Tuning a minibinder against a ciliate cyclin

The starting design is a 63-residue binder with three helices. Its second helix lies across a largely hydrophobic surface of a Spirotrichea cyclin, flanked by the first and third. All structures and outcomes here come from computation, and none has been tested in the lab.

Target: MRFQLRIYDANYDFREDTTNGGKGETPFVQNPTLEELYYYCKYVIISGRMEKEIPILCLVYIERFLTKTGVLMNHANWKRLTLISLILASKIWDDDSLENVHFPQVLPDITLKEIASLEKVFLQLIDFDLVIRGAEYAKYYFVLKTFAQSFNSSLPMGPLPVEKMSELQNNTLKAETELRERYNVKVSLKKTM

Starting binder: SDSEEAMAEFEAAAKKRLAEIEKAAGGGLSDSEREVLDLLLIFAYMFFAMSEDDYEDFLRRFR

Structure prediction before any mutation:
Amino acid sequence: MRFQLRIYDANYDFREDTTNGGKGETPFVQNPTLEELYYYCKYVIISGRMEKEIPILCLVYIERFLTKTGVLMNHANWKRLTLISLILASKIWDDDSLENVHFPQVLPDITLKEIASLEKVFLQLIDFDLVIRGAEYAKYYFVLKTFAQSFNSSLPMGPLPVEKMSELQNNTLKAETELRERYNVKVSLKKTM
Amino acid sequence: SDSEEAMAEFEAAAKKRLAEIEKAAGGGLSDSEREVLDLLLIFAYMFFAMSEDDYEDFLRRFR
């Protein structure tokens, strides 16, 4: 499968590392190694005390973002894209999710202001569409299961967590409402100009 | 450690799977397609294979 992606220039936060000052950063495409990507994502998940299911929710949000924006995932944006997708997934899934202020304490290369900016931009670009349907969760569950079987036939094969899906729907409504108020309240109060 | 051996085995299996996917796609994947596929591979491992002991061991490395 090939992604139908186009260059996206309206999301400067996700491309800034490649185009800040410009010329020297293009096309030294130094994608993260598999190991580098693994340890970064694992570190964020563990440091954020995120539940086991978060990777599936993260994939749903990443797909939604890439599809809506046409942004290409690359060496310049993979950290920011995975980080904010994991944080938002945790806010939807985890009852006791960490607040944004905690992530700079464990991730020394990002500030609270940068996390808030990423969060706002990401949410605006997916139109605050945080709903994860059971079919979307199941799709990625079985995609991951298929990849796991390809790697090692001894990997455990778990059932779909139906109870967690019901909780997800409720938590998503609450989280979406809060995030819309946090980032949309100023726009709503202004009316037309 | 046991985490390092498991990661090495995962990495070898993942590289083999990536090569199979590239062949089936009729040539090389774009860099963007490769990044997304790498993410799928690591999350498959984390979701189905990561143990609580790996969790604690990982935290020790990054403290």
């Amino acid at each position: 499968m090939r992604f139908q992606l186009r260059i996206y220039d309206a999301n400067y936060d996700f491309r800034e590392d490649t185009t800040n000052g410009g010329k020297g950063e293009t096309p030294f495409v130094q994608n993260p190694t598999l190991e580098e990507l693994y340890y970064y994502c694992k570190y964020v998940i563990i440091s954020g005390r995120m539940e086991k299911e978060i990777p599936i929710l993260c994939l749903v949000y990443i797909e939604r973002f890439l599809t809506k924006t046409g942004v290409l995932m690359n060496h310049a944006n993979w950290k920011r894209l995975t980080l904010i997708s994991l944080i938002l997934a945790s806010k939807i899934w985890d009852d006791d999710s960490l607040e944004n202020v905690h992530f700079p304490q464990v991730l020394p290369d990002i500030t609270l202001k940068e996390i808030a900016s990423l969060e706002k931009v990401f949410l605006q670009l997916i139109d605050f569409d945080l709903v994860i349907r059971g079919a979307e969760y199941a799709k990625y569950y079985f995609v991951l299961k298929t990849f796991a079987q390809s790697f090692n036939s001894s990997l455990p094969m778990g059932p779909l967590p139906v109870e967690k899906m019901s909780e997800l729907q409720n938590n998503t409504l609450k989280a979406e409402t809060e995030l819309r108020e946090r980032y949309n309240v100023k726009v709503s109060l202004k009316k037309t100009m | 450690s046991d985490s390092e051996e498991a990661m090495a085995e995962f990495e070898a299996a993942a590289k083999k799977r990536l090569a199979e996917i590239e062949k089936a796609a009729g040539g090389g994947l774009s860099d963007s397609e490769r990044e997304v596929l790498d993410l799928l591979l690591i999350f498959a491992y984390m979701f189905f294979a990561m143990s609580e002991d790996d969790y604690e061991d990982f935290l020790r490395r990054f403290r």

Each design is built from, and compared with, the best so far, called the working design. Swaps are always in the binder.

1. What does Phe43 to Trp do? Result: the design scores far below the start. Phe43, in the middle helix, fills a pocket lined by the target's Cys41, Pro55, Cys58, Leu59 and Leu144. With Trp, the model cannot place the binder reliably, leaving the cause unclear.

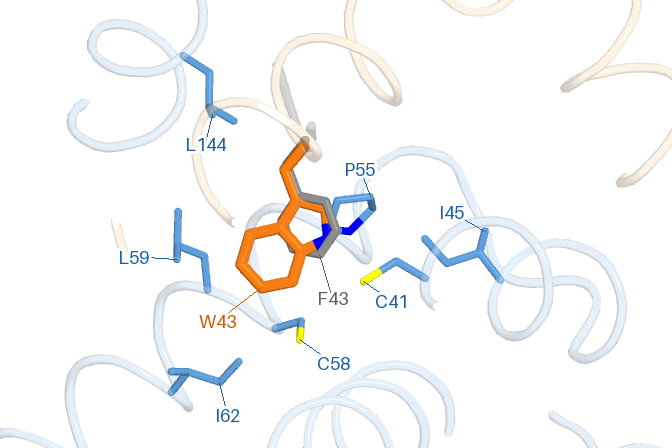
Phe43 to Trp near the target's Cys41, Pro55 and Leu59, with the old side chain gray, the new one orange and target residues blue. The close-ups each come from a single predicted structure, whose polar contacts are dashed; some don't hold up in repeat predictions, and the text doesn't count them.

2. What about Leu40 to Phe with Ala44 to Tyr? Result: the modelled interface deteriorates badly. Both original residues lie against the target's Phe147, and no dependable pose emerges with the rings. Crowding is plausible, from either swap or both.

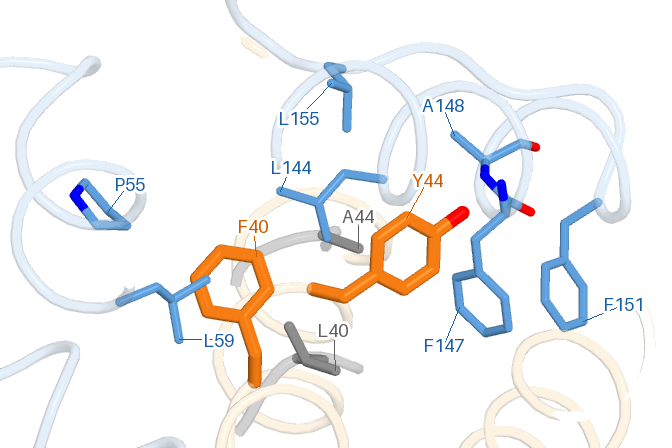
Leu40 to Phe and Ala44 to Tyr near the target's Leu59, Leu144 and Phe147.

3. How does Phe58 to Gln fare, in the third helix? Result: the modelled interface improves, making this the working design. Gln keeps the target's Lys42 and Ile46 but gives up Tyr39 and Tyr43. The gain may arise elsewhere, as the binder's Glu52 forms a salt bridge with the target's Lys52.

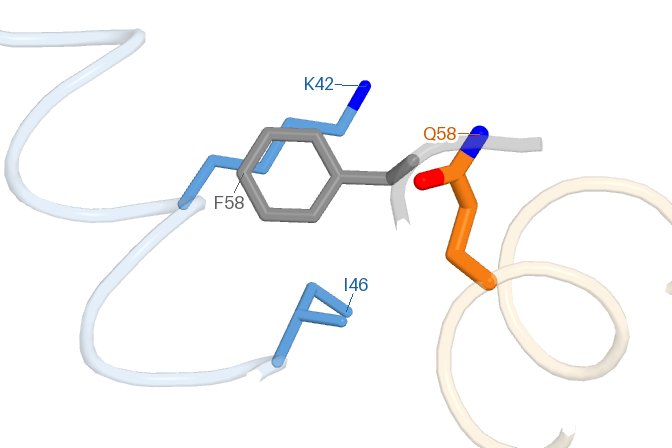
Phe58 to Gln beside the target's Lys42 and Ile46, with the old binder laid onto the new pose.

4. What follows from Phe62 to Ile? Result: the score is about level, so Phe stays. Ile still meets the target's Ile46 and Ser47 but not Tyr43, suggesting that this ring contact matters little.

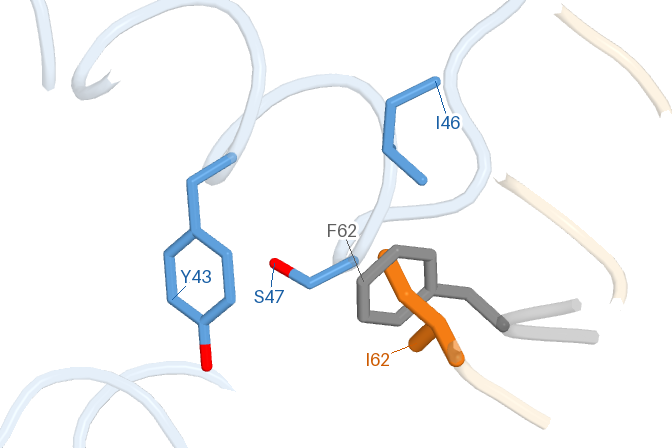
Phe62 to Ile near the target's Tyr43, Ile46 and Ser47.

5. How do Arg17 to Asn and Leu39 to Phe work together? Result: the predicted effect is strongly negative. Arg17 reaches the target's Phe147 and Ser150, while Leu39 nestles among its Leu37, Leu59 and Thr82. The new pose is too uncertain to say whether lost reach or added bulk is responsible.

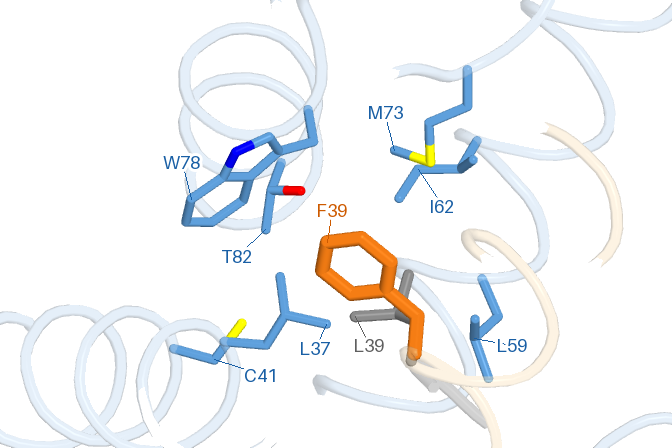
Leu39 to Phe near the target's Leu37, Leu59 and Thr82.

6. What happens with Met7 to Phe, in the first helix? Result: the modelled interaction gets stronger, and the swap is kept. Both side chains touch the target's Glu35, Tyr38 and Tyr39, but a rigid ring probably fits the tyrosines better than flexible Met.

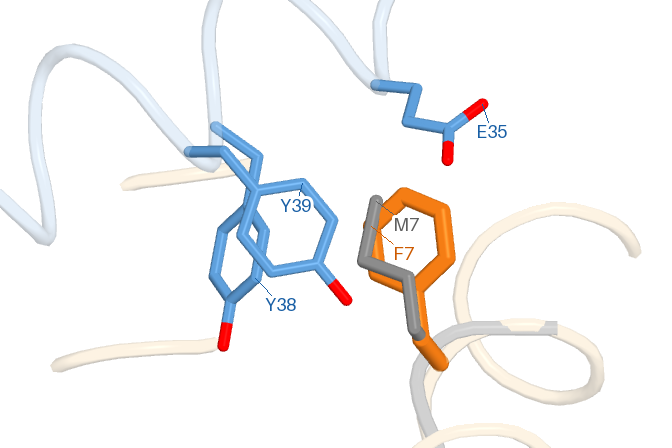
Met7 to Phe beside the target's Glu35, Tyr38 and Tyr39.

7. What does Phe43 to Tyr bring? Result: it scores far below the working design. Tyr keeps the pocket contacts and adds the target's Leu144. The likely cost is burying a hydroxyl with no hydrogen-bond partner.

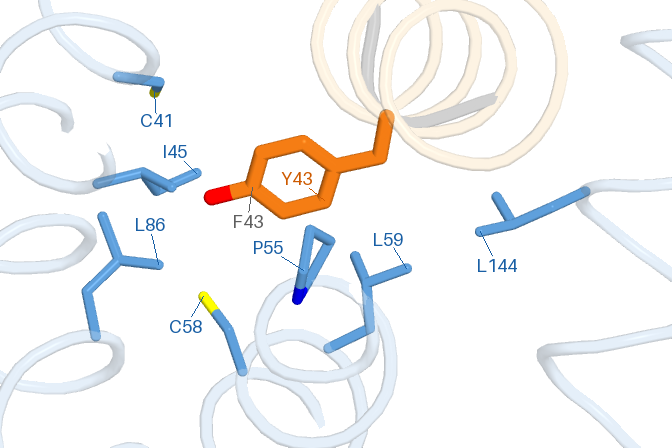
Phe43 to Tyr among the target's Cys41, Pro55, Cys58, Leu59 and Leu144.

8. How about Leu37 to Asn, in the middle helix? Result: the modelled interaction gets much weaker. Leu rests on the target's Phe147, which Asn only grazes, and the binder's Arg17 also loses that ring. A small polar amide seems a poor cover for it.

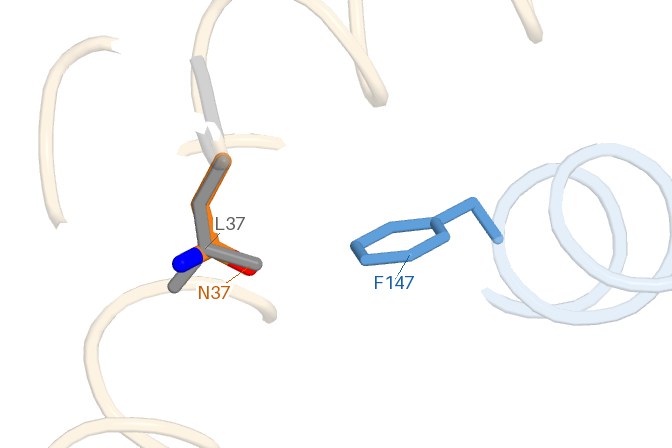
Leu37 to Asn beside the target's Phe147.

9. Where does Ile42 to Phe lead? Result: the modelled interface deteriorates. The ring leaves the target's Leu34 for Cys41 and Lys42, while the binder's Phe43 and Met46 lose those same partners. It appears to displace its neighbours.

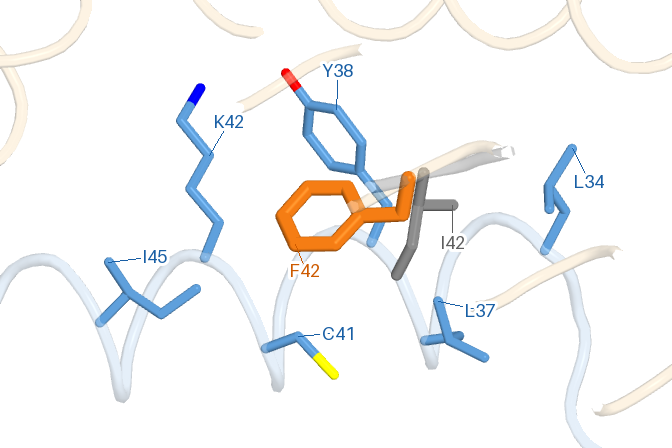
Ile42 to Phe near the target's Leu34, Tyr38, Cys41 and Lys42.

10. What comes of Glu35 to Ile, early in the middle helix? Result: the predicted effect is positive, and Ile35 joins the working design. Both residues touch the target's Asn31, Pro32, Met73 and Asn74. Ile probably suits the nonpolar Pro and Met better than a charge does, and the binder's Ser32 and Leu39 now pack against Met73 too.

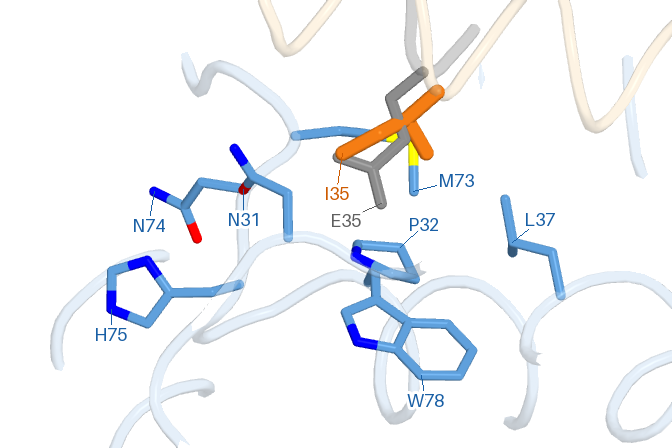
Glu35 to Ile among the target's Asn31, Pro32, Met73 and Asn74.

11. What does Phe43 to Trp do in this background? Result: the score hardly moves, and Phe stays. Trp holds the same pocket and extends to the target's Ile62. The contrast with design 1 suggests that tolerance for Trp depends on the rest of the binder.

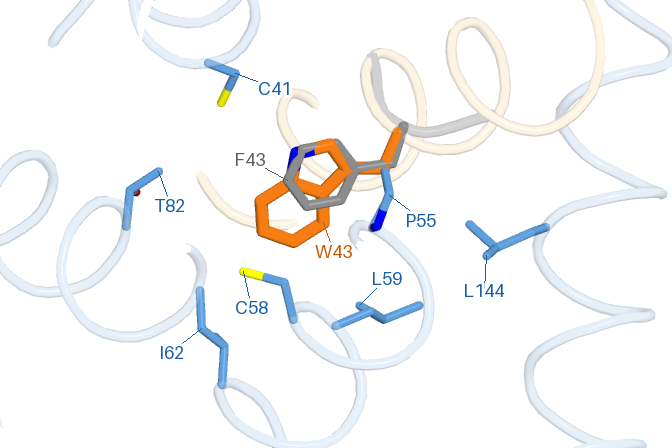
Phe43 to Trp near the target's Cys41, Cys58, Leu59 and Ile62.

12. How does Ala44 to Tyr behave alone? Result: it scores below the working design. Ala tucks against the target's Leu144, Phe147 and Ala148, whereas Tyr trades Leu144 for Phe151. The binder's Phe10, which also uses Phe151, loses its other partners, hinting that the ring is too bulky.

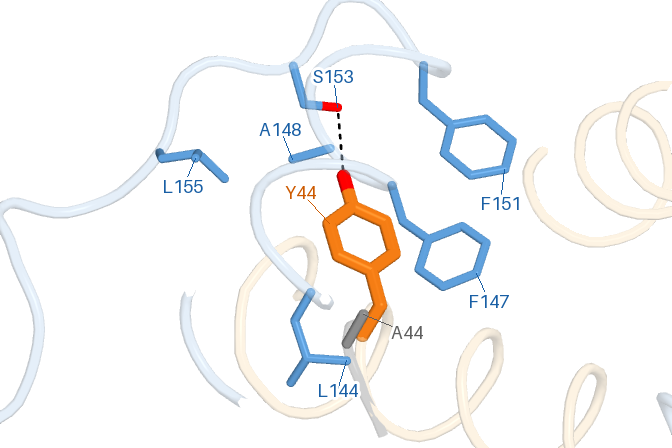
Ala44 to Tyr near the target's Leu144, Phe147, Ala148 and Phe151.

13. What about Phe7 to Trp plus Ile42 to Trp? Result: the modelled interface deteriorates sharply. Trp7 retains only the target's Tyr38, and Trp42 abandons its Leu34 and Leu37. The shift at 42 echoes design 9, though either swap could be responsible.

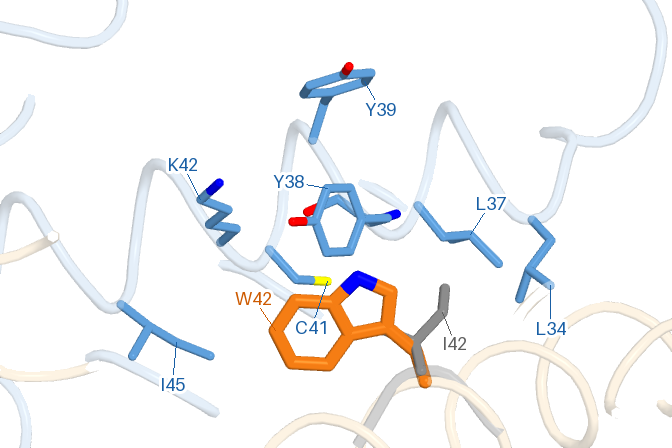
Ile42 to Trp near the target's Leu37, Tyr38, Cys41 and Lys42.

14. What is the effect of Asp38 to Glu? Result: the predicted effect is neutral, so Asp remains. Either acid leans on the target's Leu34, and the extra length finds no new partner.

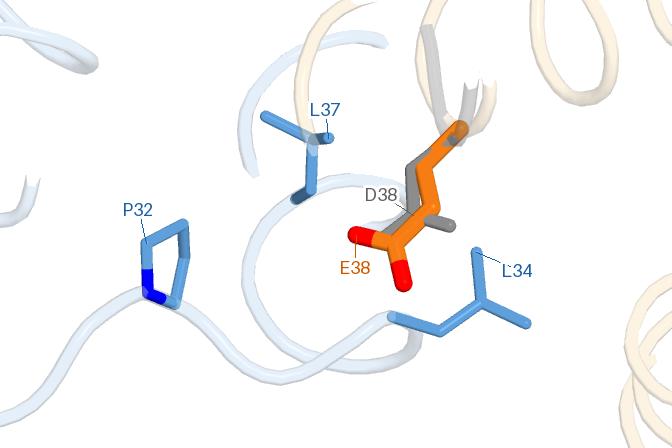
Asp38 to Glu near the target's Pro32, Leu34 and Leu37.

15. How does Phe10 to Ile turn out? Result: the modelled interaction gets weaker. Ile still touches the target's Leu34, Tyr38 and Phe151, but the binder's Ala14, Ile21 and Tyr45 lose their packing. The larger ring may help seat the first helix.

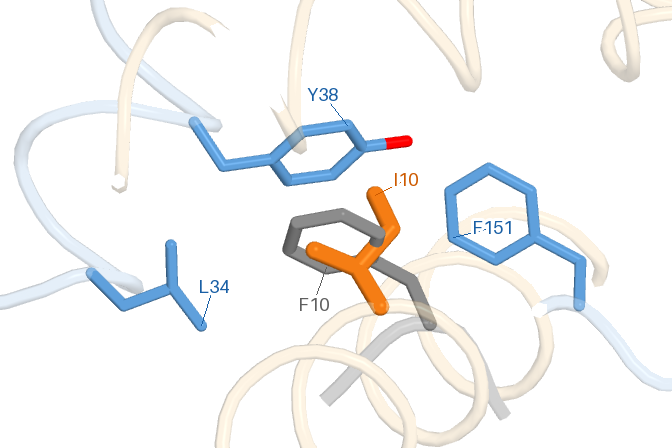
Phe10 to Ile among the target's Leu34, Tyr38 and Phe151.

16. What do Phe43 to Leu and Gln58 to Phe do together? Result: the pair scores above the working design and replaces it. Leu43 keeps the target's Pro55, Cys58 and Leu59, while the binder's Ile42 picks up Cys41. Phe58 regains the target's Tyr39 and Tyr43. Neither swap can be credited alone, especially as Gln was favored at 58 earlier.

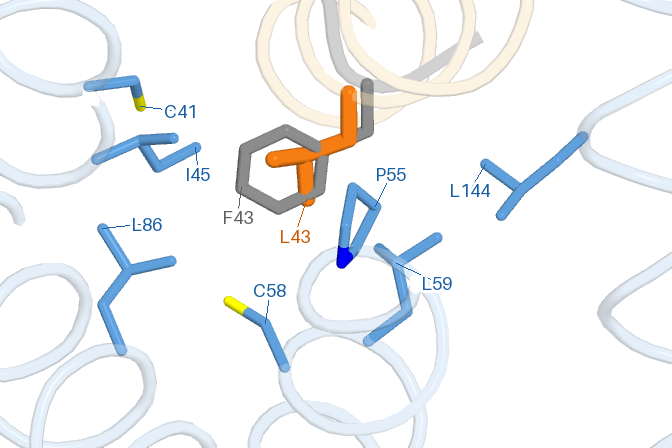
Phe43 to Leu near the target's Cys41, Pro55, Cys58 and Leu59.

17. How about Phe7 to Tyr with Leu41 to Ile? Result: the predicted effect is negative. Tyr7 adds a hydrogen bond to the backbone of the target's Glu35, and Ile41 keeps Leu's hold on the target's Phe147 and Phe151. These contacts do not explain the decline.

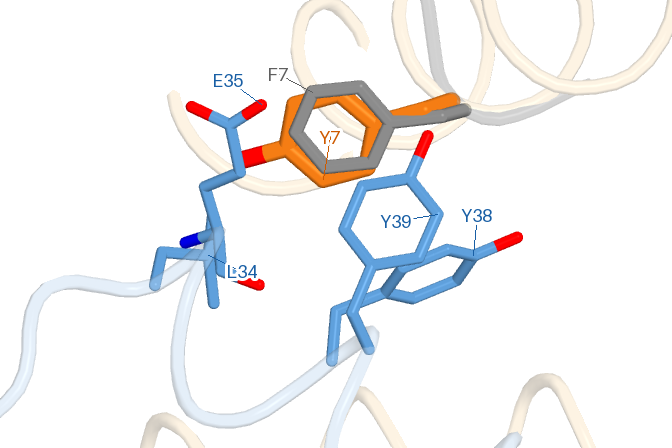
Phe7 to Tyr beside the target's Glu35, Tyr38 and Tyr39.

18. What does Phe7 to Asp do? Result: the modelled interface deteriorates. Asp hydrogen-bonds to the target's Tyr38 and Tyr39 and forms a salt bridge with its Lys42, but loses its Glu35. These polar links apparently cannot replace the ring's broad packing.

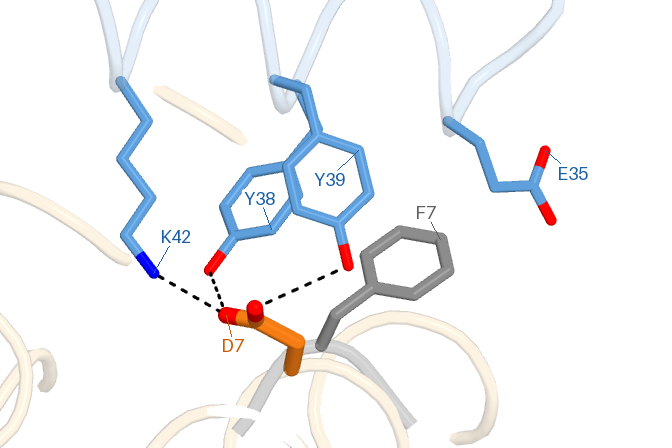
Phe7 to Asp near the target's Glu35, Tyr38, Tyr39 and Lys42.

The best overall is design 16, which scores far above the start and has a confidently predicted interface. It carries Met7 to Phe, Glu35 to Ile and Phe43 to Leu, with position 58 back at its original Phe.

Final binder: SDSEEAFAEFEAAAKKRLAEIEKAAGGGLSDSERIVLDLLLILAYMFFAMSEDDYEDFLRRFR

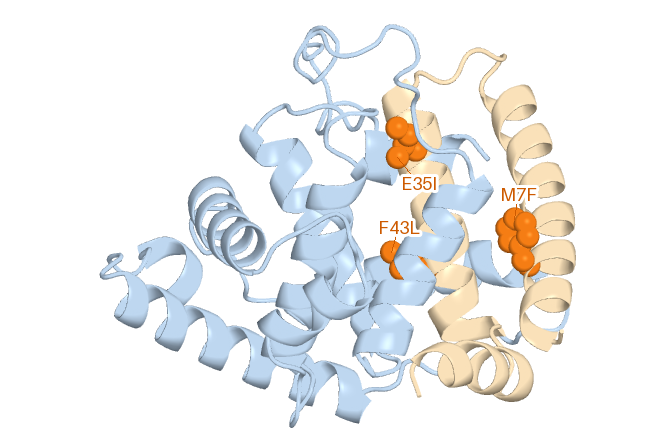
The final complex, with the target pale blue, the binder pale orange and side chains that differ from the start as orange spheres.

So what does this cyclin want? The predictions favor closely fitted hydrophobic packing, centred on the binder's middle helix. They favor Ile35 against the target's Pro32 and Met73, Leu37 on its Phe147, Ile42 beside its Leu34 and Tyr38, and a small Ala44 near its Leu144. The pocket around the target's Cys58 and Leu59 suits a nonpolar residue at binder position 43, with Leu doing best when paired with Phe58. In the first helix, Phe7 and Phe10 are preferred against the target's Tyr38 and nearby aromatics. Binder positions 38 and 62 tolerate conservative swaps.

The predictions argue against large rings at binder positions 42 and 44, a hydroxyl at 43, and small polar residues at 7 and 37. Extra hydrogen bonds or salt bridges are not expected to make up for lost packing.